# A helical minibinder on a DUF512 domain

The surface our binder covers has three parts. On one side, the target's helices present a hydrophobic patch. In the middle, a loop offers aromatic and aliphatic side chains along with exposed backbone. On the other side runs a more polar loop, rich in aspartate. The target is a DUF512 domain-containing protein from Chloroflexota, and our sequence may represent just one domain of it.

Here is the target: MPQPRRVTLVTSVMARPVIEQFAEDIRRTERLEVQVLPIVNKFFGEEVTVAGLLCGQDVLAALEESGNLGDLVLLPRVMLDNEGVRFLDDVTVEEFKARLPVRVEFVRNAQETIDAIRSLAAPTREATAPKVTVRIQAR

And here is the starting design, an 80-residue minibinder: MSRDDFDAVFGGFNPESLEQFKIVLGRLLERYRASKDPAERERYVRRMRRLERALDRPPPSEAVEEFHRAIAGVLEEIEQ

The two are predicted to dock like this:
Amino acid sequence: MPQPRRVTLVTSVMARPVIEQFAEDIRRTERLEVQVLPIVNKFFGEEVTVAGLLCGQDVLAALEESGNLGDLVLLPRVMLDNEGVRFLDDVTVEEFKARLPVRVEFVRNAQETIDAIRSLAAPTREATAPKVTVRIQAR
Amino acid sequence: MSRDDFDAVFGGFNPESLEQFKIVLGRLLERYRASKDPAERERYVRRMRRLERALDRPPPSEAVEEFHRAIAGVLEEIEQ
């Protein structure tokens, strides 16, 4: 039997309740496994529970420890600088992706999250190489 | 599920998070002051400036304006 596809949604401790509700909706409507992975901020301390203040080293450690990441890891774009190059602790997106054996996307909102998840079902034929696209156009 | 609730948590700012931004600013400043390495000090300055930019979407409030003044003051002290 084919295995269901799995997506890992990286989130913060503060955001977890909202993201878990979203994940339950996705499990139902898209018929795939969703792992919600809240990250503890060890770099600045565990009382810092906001996603935008999470550091790349803590995120990497949690992803590497978790395992079974599936086909796609989705992270909040807010973890990156305005240019989309690095986390708050200067871990670069390039370094981050090089350490993970899974496709990684950074998303800014629910719609981008849904679009990335749905891309698992409909690969393009235009020979478009997978791209890490950091969406900076919010303003 | 509300997309506005999702977008608020993924957008990096909500009113409950402002105290945490202040905590992180304080820790970055402590690390800056403890460092003697110019390259390391410059990295902490960049991180503090990034915190300032992370608030580029919030609704106006007295608390947000207070934080903007605090981080601007820290950056001015550093550049003198």

Every structure and outcome we discuss is a computed prediction, and none has been tested at the bench.

At the start, binder helix 1 lays F6, V9 and F10 on the hydrophobic patch. Helix 2 follows the central loop, from target F43 to L53, and helix 3 reaches the acidic loop around target D89 and D90. Each trial makes one swap in the best binder so far, which we call the parent sequence, and is judged against it.

## The hydrophobic patch and the rim of helix 3

Trial 1 is M1->P, at the binder's N-terminus, and it is predicted to be neutral. The methionine only grazes target D25, whereas proline settles against target V18, Q21 and F22. Elsewhere, binder S17 loses touch with target V50. The new packing brings no net gain, and we keep methionine.

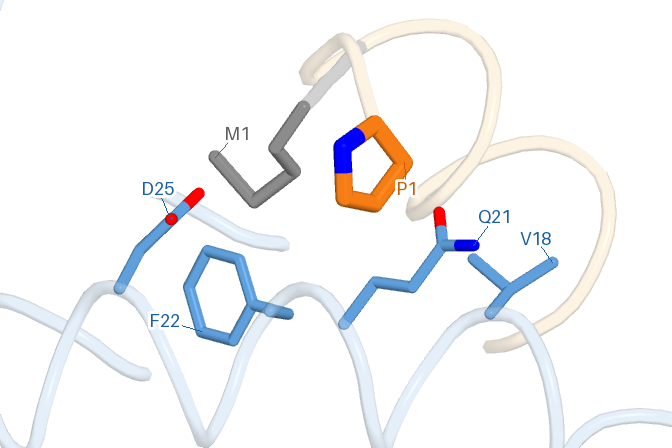
The M1->P swap, with the old side chain in gray, the new one in orange, and target V18, Q21, F22 and D25 in blue. Each close-up shows one of several predicted models, with close polar atoms joined by dashes; the text counts only contacts that most of the models share.

Trial 2 reverses a charge in binder helix 3 with R57->E, and predicted affinity stays about the same. Neither side chain holds a steady contact with the target here, which may be why the reversal matters so little. Arginine stays.

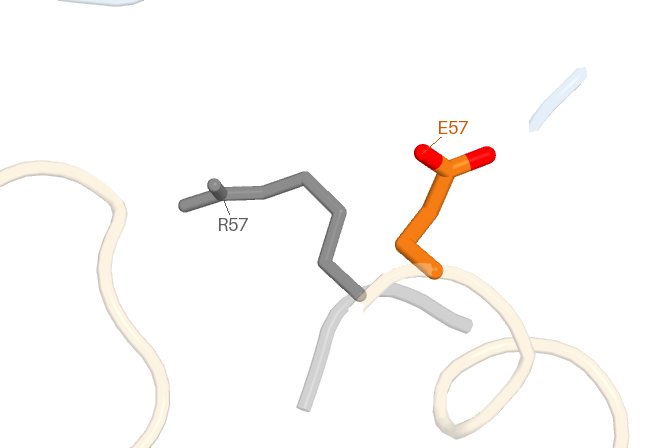
The R57->E swap, with the old binder superimposed on the new pose and no target residue near enough to draw.

Trial 3, F6->L in binder helix 1, is favored by the calculation. Phenylalanine lies against target I19, F22, N109, A110 and T113; the smaller leucine touches V18, F22 and A110. Its neighbors adjust: binder M1 gains target V18, binder V9 gains target I19, and binder F10 gains target F22. Meanwhile, binder R3 and D7 give up contacts with target residues 109 to 111. A plausible reading is that removing the ring lets the helix's other hydrophobic groups fit the patch better. L6 joins the parent sequence.

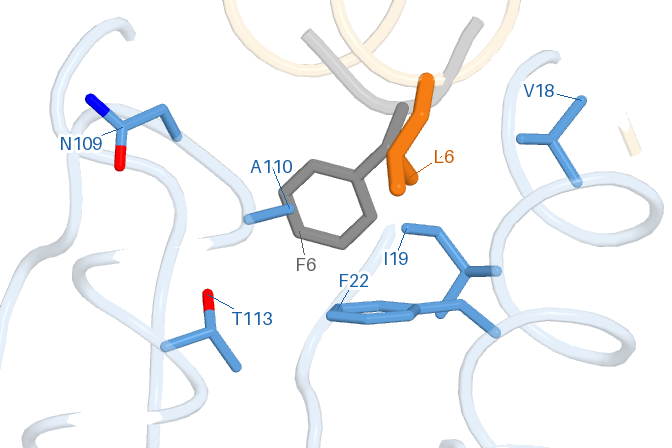
The F6->L swap among target V18, I19, F22, N109, A110 and T113.

## Helix 2, the central loop and the rim

In trial 4 we have Q20->T, in binder helix 2, and predicted affinity decreases sharply. Glutamine rests on target V48, T49 and V50, hydrogen bonding to the backbone of T49 and V50 and to the T49 side chain. With threonine, the binder can no longer be placed with confidence, so we have no reliable new contacts to read. Threonine is polar too, but probably too short to reach where the amide does. We keep glutamine.

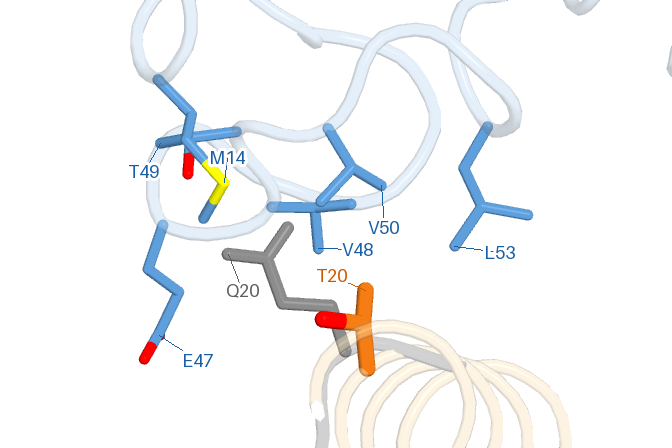
The Q20->T swap, with target M14, E47, V48, T49, V50 and L53.

Trial 5, L28->K farther along the same helix, is strongly disfavored by the calculation. Leucine sits against the ring of target F44, and the lysine variant has no dependable binding arrangement. The likely cost is putting a charged group, which needs water around it, where a hydrocarbon covers an aromatic ring. Leucine remains.

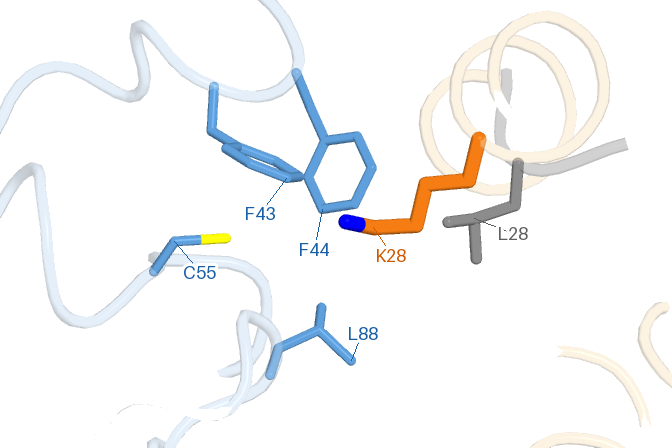
The L28->K variant superimposed on the earlier design's pose, with target F43, F44, C55 and L88.

Trial 6 adds a carbon in the middle of helix 2, V24->I, and the predicted effect is negative. Valine nestles among target F44, V48 and L53, and isoleucine keeps F44 and L53 but loses V48. Nearby, binder Q20 and R27 lose some packing, and binder R31 loses its hydrogen bond to the backbone of target F43. A new salt bridge from binder R50 to target D90 does not rescue the variant. The extra bulk seems to disturb how the helix sits on the loop, and valine is retained.

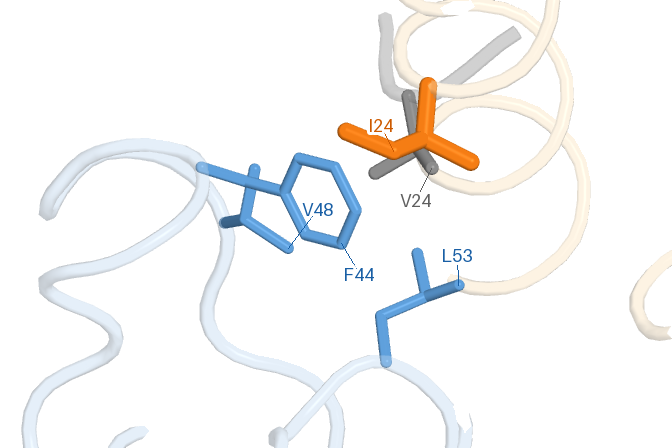
The V24->I swap beside target F44, V48 and L53.

Trial 7 returns to helix 3 with R57->Q, which is predicted to be neutral. In the current parent sequence the arginine hydrogen bonds to target N82, while glutamine merely brushes that residue. Apparently this bond contributes little, as is common for polar contacts that water can replace. The parent sequence is unchanged.

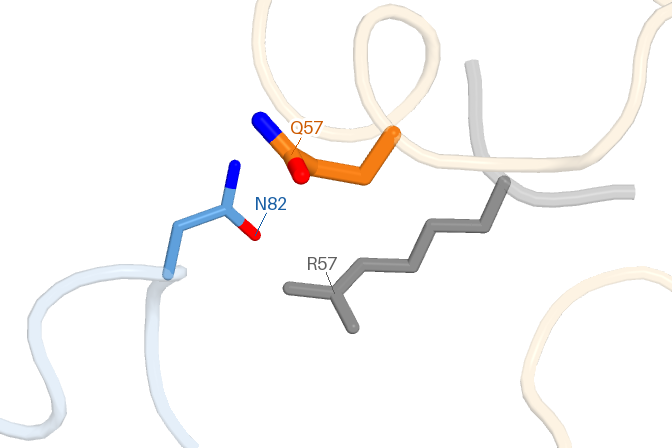
The R57->Q swap next to target N82.

Trial 8, Q20->P, is predicted to be deleterious. Proline still touches target V50, but glutamine's hydrogen bonds to the loop are gone, and proline can also strain a helix. Both replacements at this position lack the amide, which suggests that it matters, though the contacts do not tell us why proline costs less than threonine. Glutamine again stays.

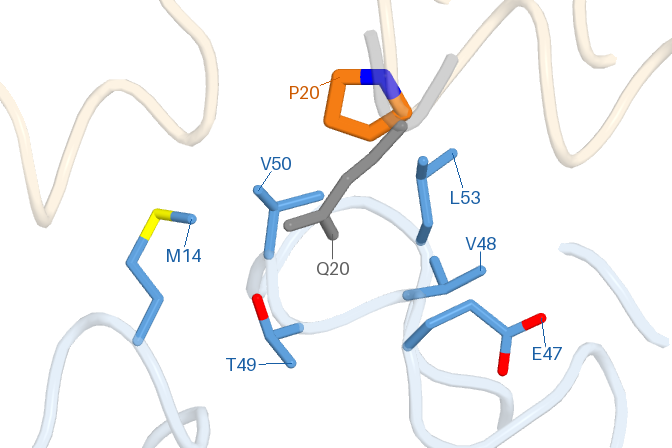
The Q20->P swap, shown with target M14, E47, V48, T49, V50 and L53.

Trial 9 is F21->Y in helix 2, and the calculation has no real preference. Either ring leans on target L53, so the added hydroxyl appears to be tolerated without finding a partner. A salt bridge appears elsewhere, between binder R53 and target E83, with no clear benefit. We continue with phenylalanine.

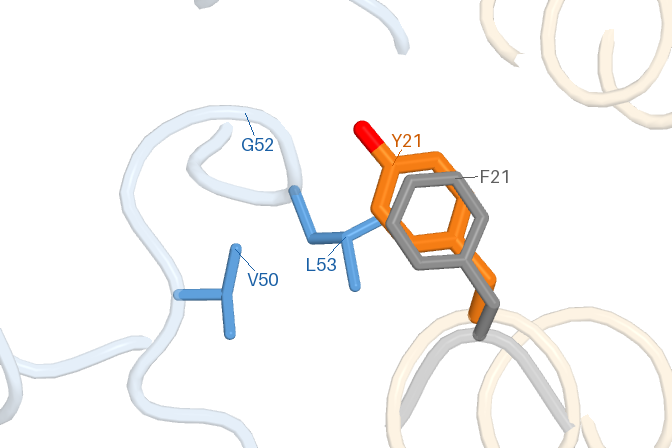
The F21->Y swap near target V50, G52 and L53.

## Helix 3 and the N-terminal segment

Trial 10 makes the swap R47->D in binder helix 3, and predicted affinity hardly moves. Arginine lies along target L88 and D89, hydrogen bonds to their backbone and forms a salt bridge with D90. Aspartate gives all that up and touches only target F43. Why is there no penalty? Binder R50 picks up similar interactions with target L88, D89 and D90, so one arginine may be covering for the other. The swap is not carried forward.

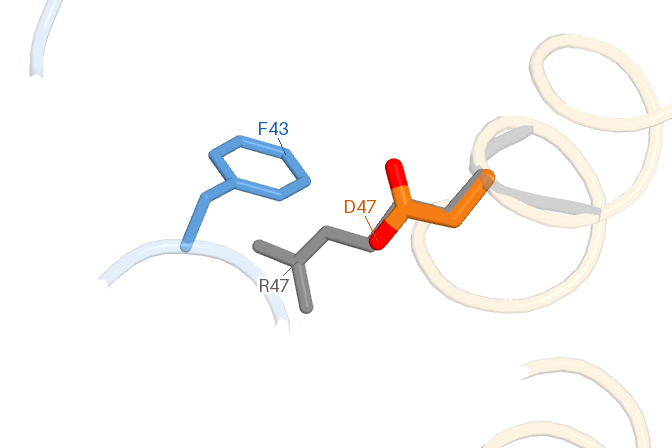
The R47->D swap and target F43, with the old binder superimposed on the new pose.

Trial 11 makes M1->P again, now in the parent sequence carrying L6, and predicted affinity increases. Here methionine already touches target V18, Q21 and F22, and proline touches the same residues. The differences lie far away: binder R50 replaces R46 in a salt bridge with target D90, and the backbone of binder R53 gains a hydrogen bond to target N82.

The contacts offer no clear explanation, although the rigid proline ring may steady the terminus. Notice that this swap is neutral alongside F6 and favored alongside L6, so a swap can be worth revisiting once its surroundings change. P1 enters the parent sequence.

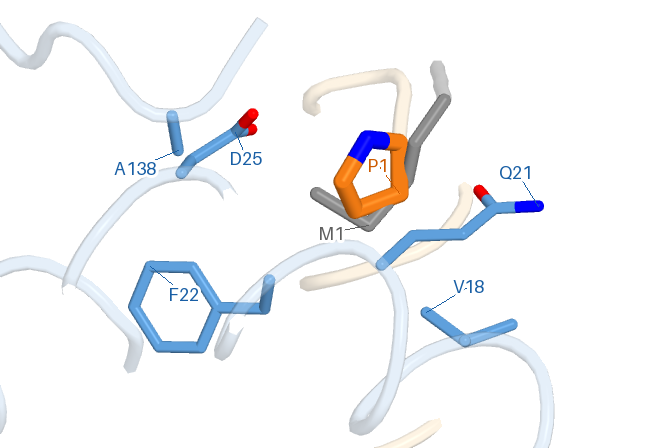
The M1->P swap, with target V18, Q21, F22, D25 and A138.

Trial 12, R47->M, is predicted to be beneficial. In this parent sequence, arginine engages target D89 and D90. Methionine surrenders the hydrogen bond and salt bridge but stretches across target F43, F44, L88 and D89. At the same time, binder R31 gains packing against target F43, and binder R43 forms a salt bridge with target D89 and a hydrogen bond to its backbone.

We can infer a division of labor, in which a flexible hydrophobic side chain fills the space between the two target loops while a neighboring arginine attends to the charge. M47 is carried forward.

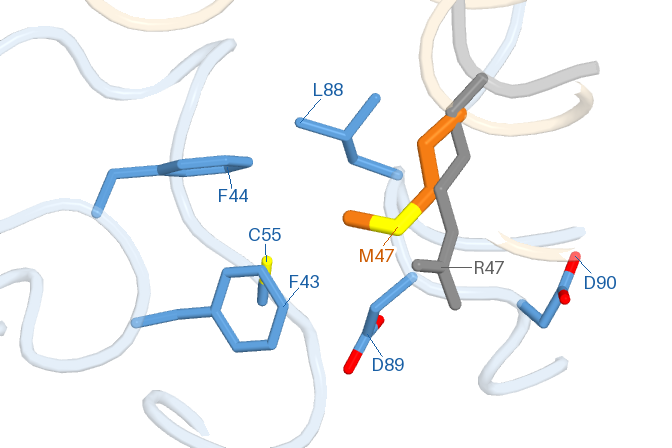
The R47->M swap amid target F43, F44, C55, L88, D89 and D90.

Trial 13 puts G11->E into binder helix 1, and the predicted effect is negligible. Glycine and glutamate alike make only glancing contact with target V78, so the added side chain seems to have little to engage. We keep glycine.

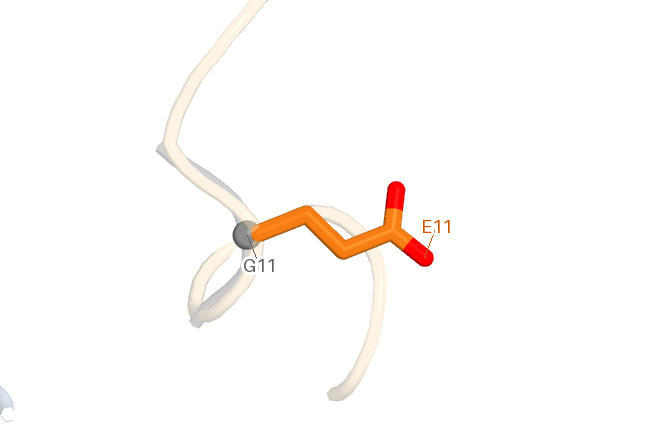
The G11->E swap, with no target residue close enough to be shown.

## Around the aromatic pair, the acidic loop and the N-terminus

Trial 14 is L28->Q in helix 2, and its predicted effect is strongly negative. Glutamine keeps leucine's contact with target F44 and even adds a hydrogen bond to that residue's backbone. However, binder R43 loses its hold on target D89, and binder E16 leaves target M14. Taken with the lysine result, this suggests that position 28 needs a nonpolar side chain, and that an extra hydrogen bond is no substitute. Leucine stays in place.

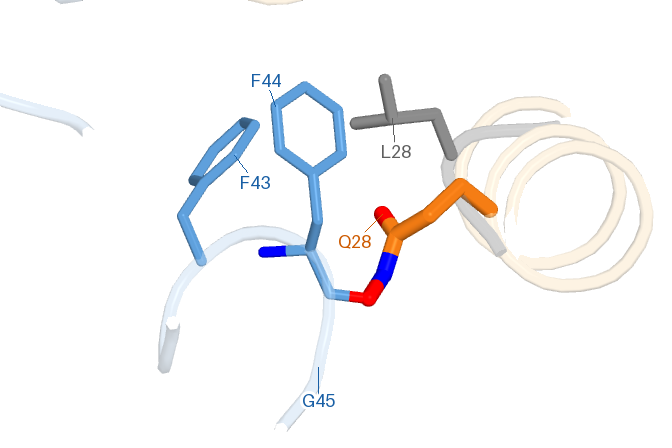
The L28->Q swap beside target F43, F44 and G45, with the old binder superimposed on the new pose.

Trial 15, R43->L in binder helix 3, is disfavored by the calculation. Leucine can rest against target D89 and D90, but it cannot reproduce arginine's salt bridge and backbone hydrogen bond with D89. A hydrocarbon next to carboxylates is probably a poor exchange for a complementary charge. Other contacts slip as well, including that of binder L6 with target A110, and we retain arginine.

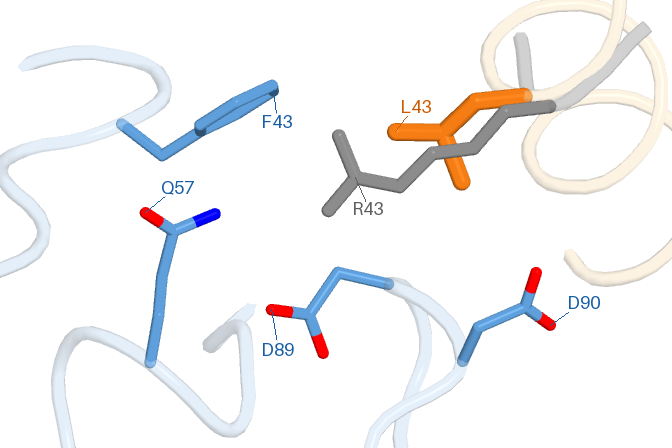
The R43->L swap, with target F43, Q57, D89 and D90.

With trial 16, M47->N, predicted affinity decreases steeply. Methionine spans target F43, F44, L88 and D89, whereas asparagine reaches only F43. Helix 2 suffers too: binder V24 loses target V48, and binder L28 loses target F44. A short polar group seems unable to connect the loops.

Recall that aspartate also reaches only target F43, yet is neutral in trial 10. That comparison is against arginine in an earlier parent sequence, with no methionine packing to lose, though this may not explain the whole difference. Methionine stays.

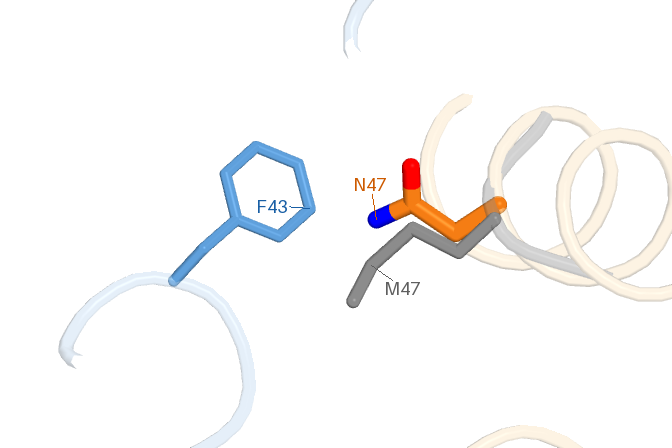
The M47->N swap and target F43, with the old binder overlaid on the new pose.

Trial 17, P1->L at the N-terminus, is predicted to be deleterious. Leucine keeps proline's contacts with target Q21 and F22 but loses target V18, as does binder D5. Since proline is also preferred to methionine once L6 is present, its compact, constrained shape may count for more than hydrophobicity alone. We keep proline.

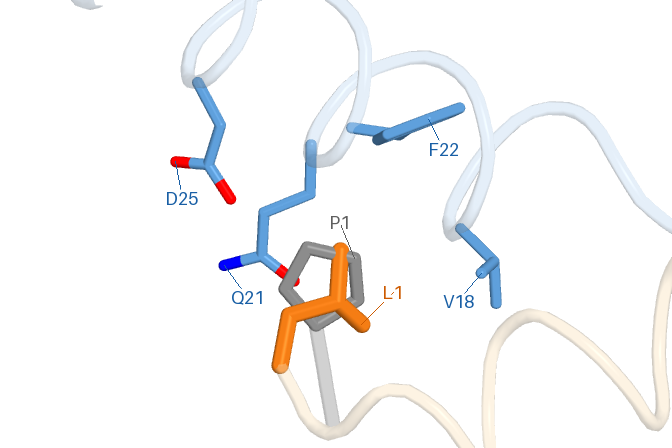
The P1->L swap beside target V18, Q21, F22 and D25.

Trial 18 is R43->I in helix 3, and predicted affinity decreases. Where arginine grips target D89, isoleucine makes no lasting contact, and binder M47 also loses its packing against target F44. Both aliphatic replacements are thus disfavored, whether or not they touch the target, which points to the missing polar interactions as the likely cause. Arginine is retained.

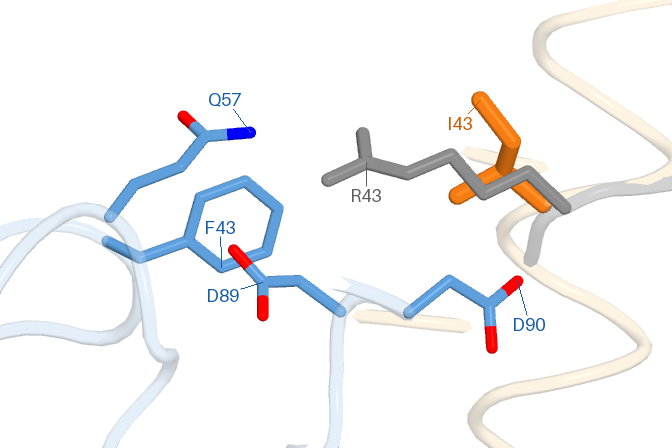
The R43->I swap, shown with target F43, Q57, D89 and D90.

## The interface as a whole

The best design overall carries F6->L, M1->P and R47->M. The calculation strongly favors it over the starting design, and its interface is predicted with confidence.

Here is its sequence: PSRDDLDAVFGGFNPESLEQFKIVLGRLLERYRASKDPAERERYVRMMRRLERALDRPPPSEAVEEFHRAIAGVLEEIEQ

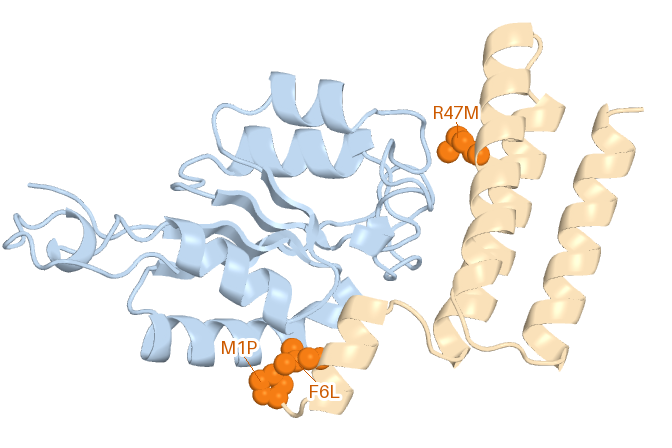
The whole final complex, with the target in pale blue, the binder in pale orange, and the side chains that differ from the start as orange spheres.

So what does this target want from a binder? On the hydrophobic patch around target V18, I19 and F22, the predictions favor nonpolar side chains that fit well together: leucine over phenylalanine at binder position 6, alongside V9 and F10. With that leucine present, they prefer proline at position 1 to methionine or leucine.

Along the central loop, they favor glutamine at binder position 20, whose amide reaches the target backbone, valine at 24, and leucine at 28 against target F44. The things to avoid are threonine or proline at 20, the added bulk of isoleucine at 24, and polar or charged groups at 28. Binder position 21 accepts either phenylalanine or tyrosine.

Toward the acidic loop, binder positions 11 and 57 are indifferent to the swaps tried, while 43 and 47 carry more weight. The predictions disfavor an aliphatic side chain at 43 and the exchange of methionine for a short polar one at 47. They favor arginine at binder position 43, paired with target D89, and a long, flexible, hydrophobic side chain at binder position 47, linking target F43 and F44 to L88.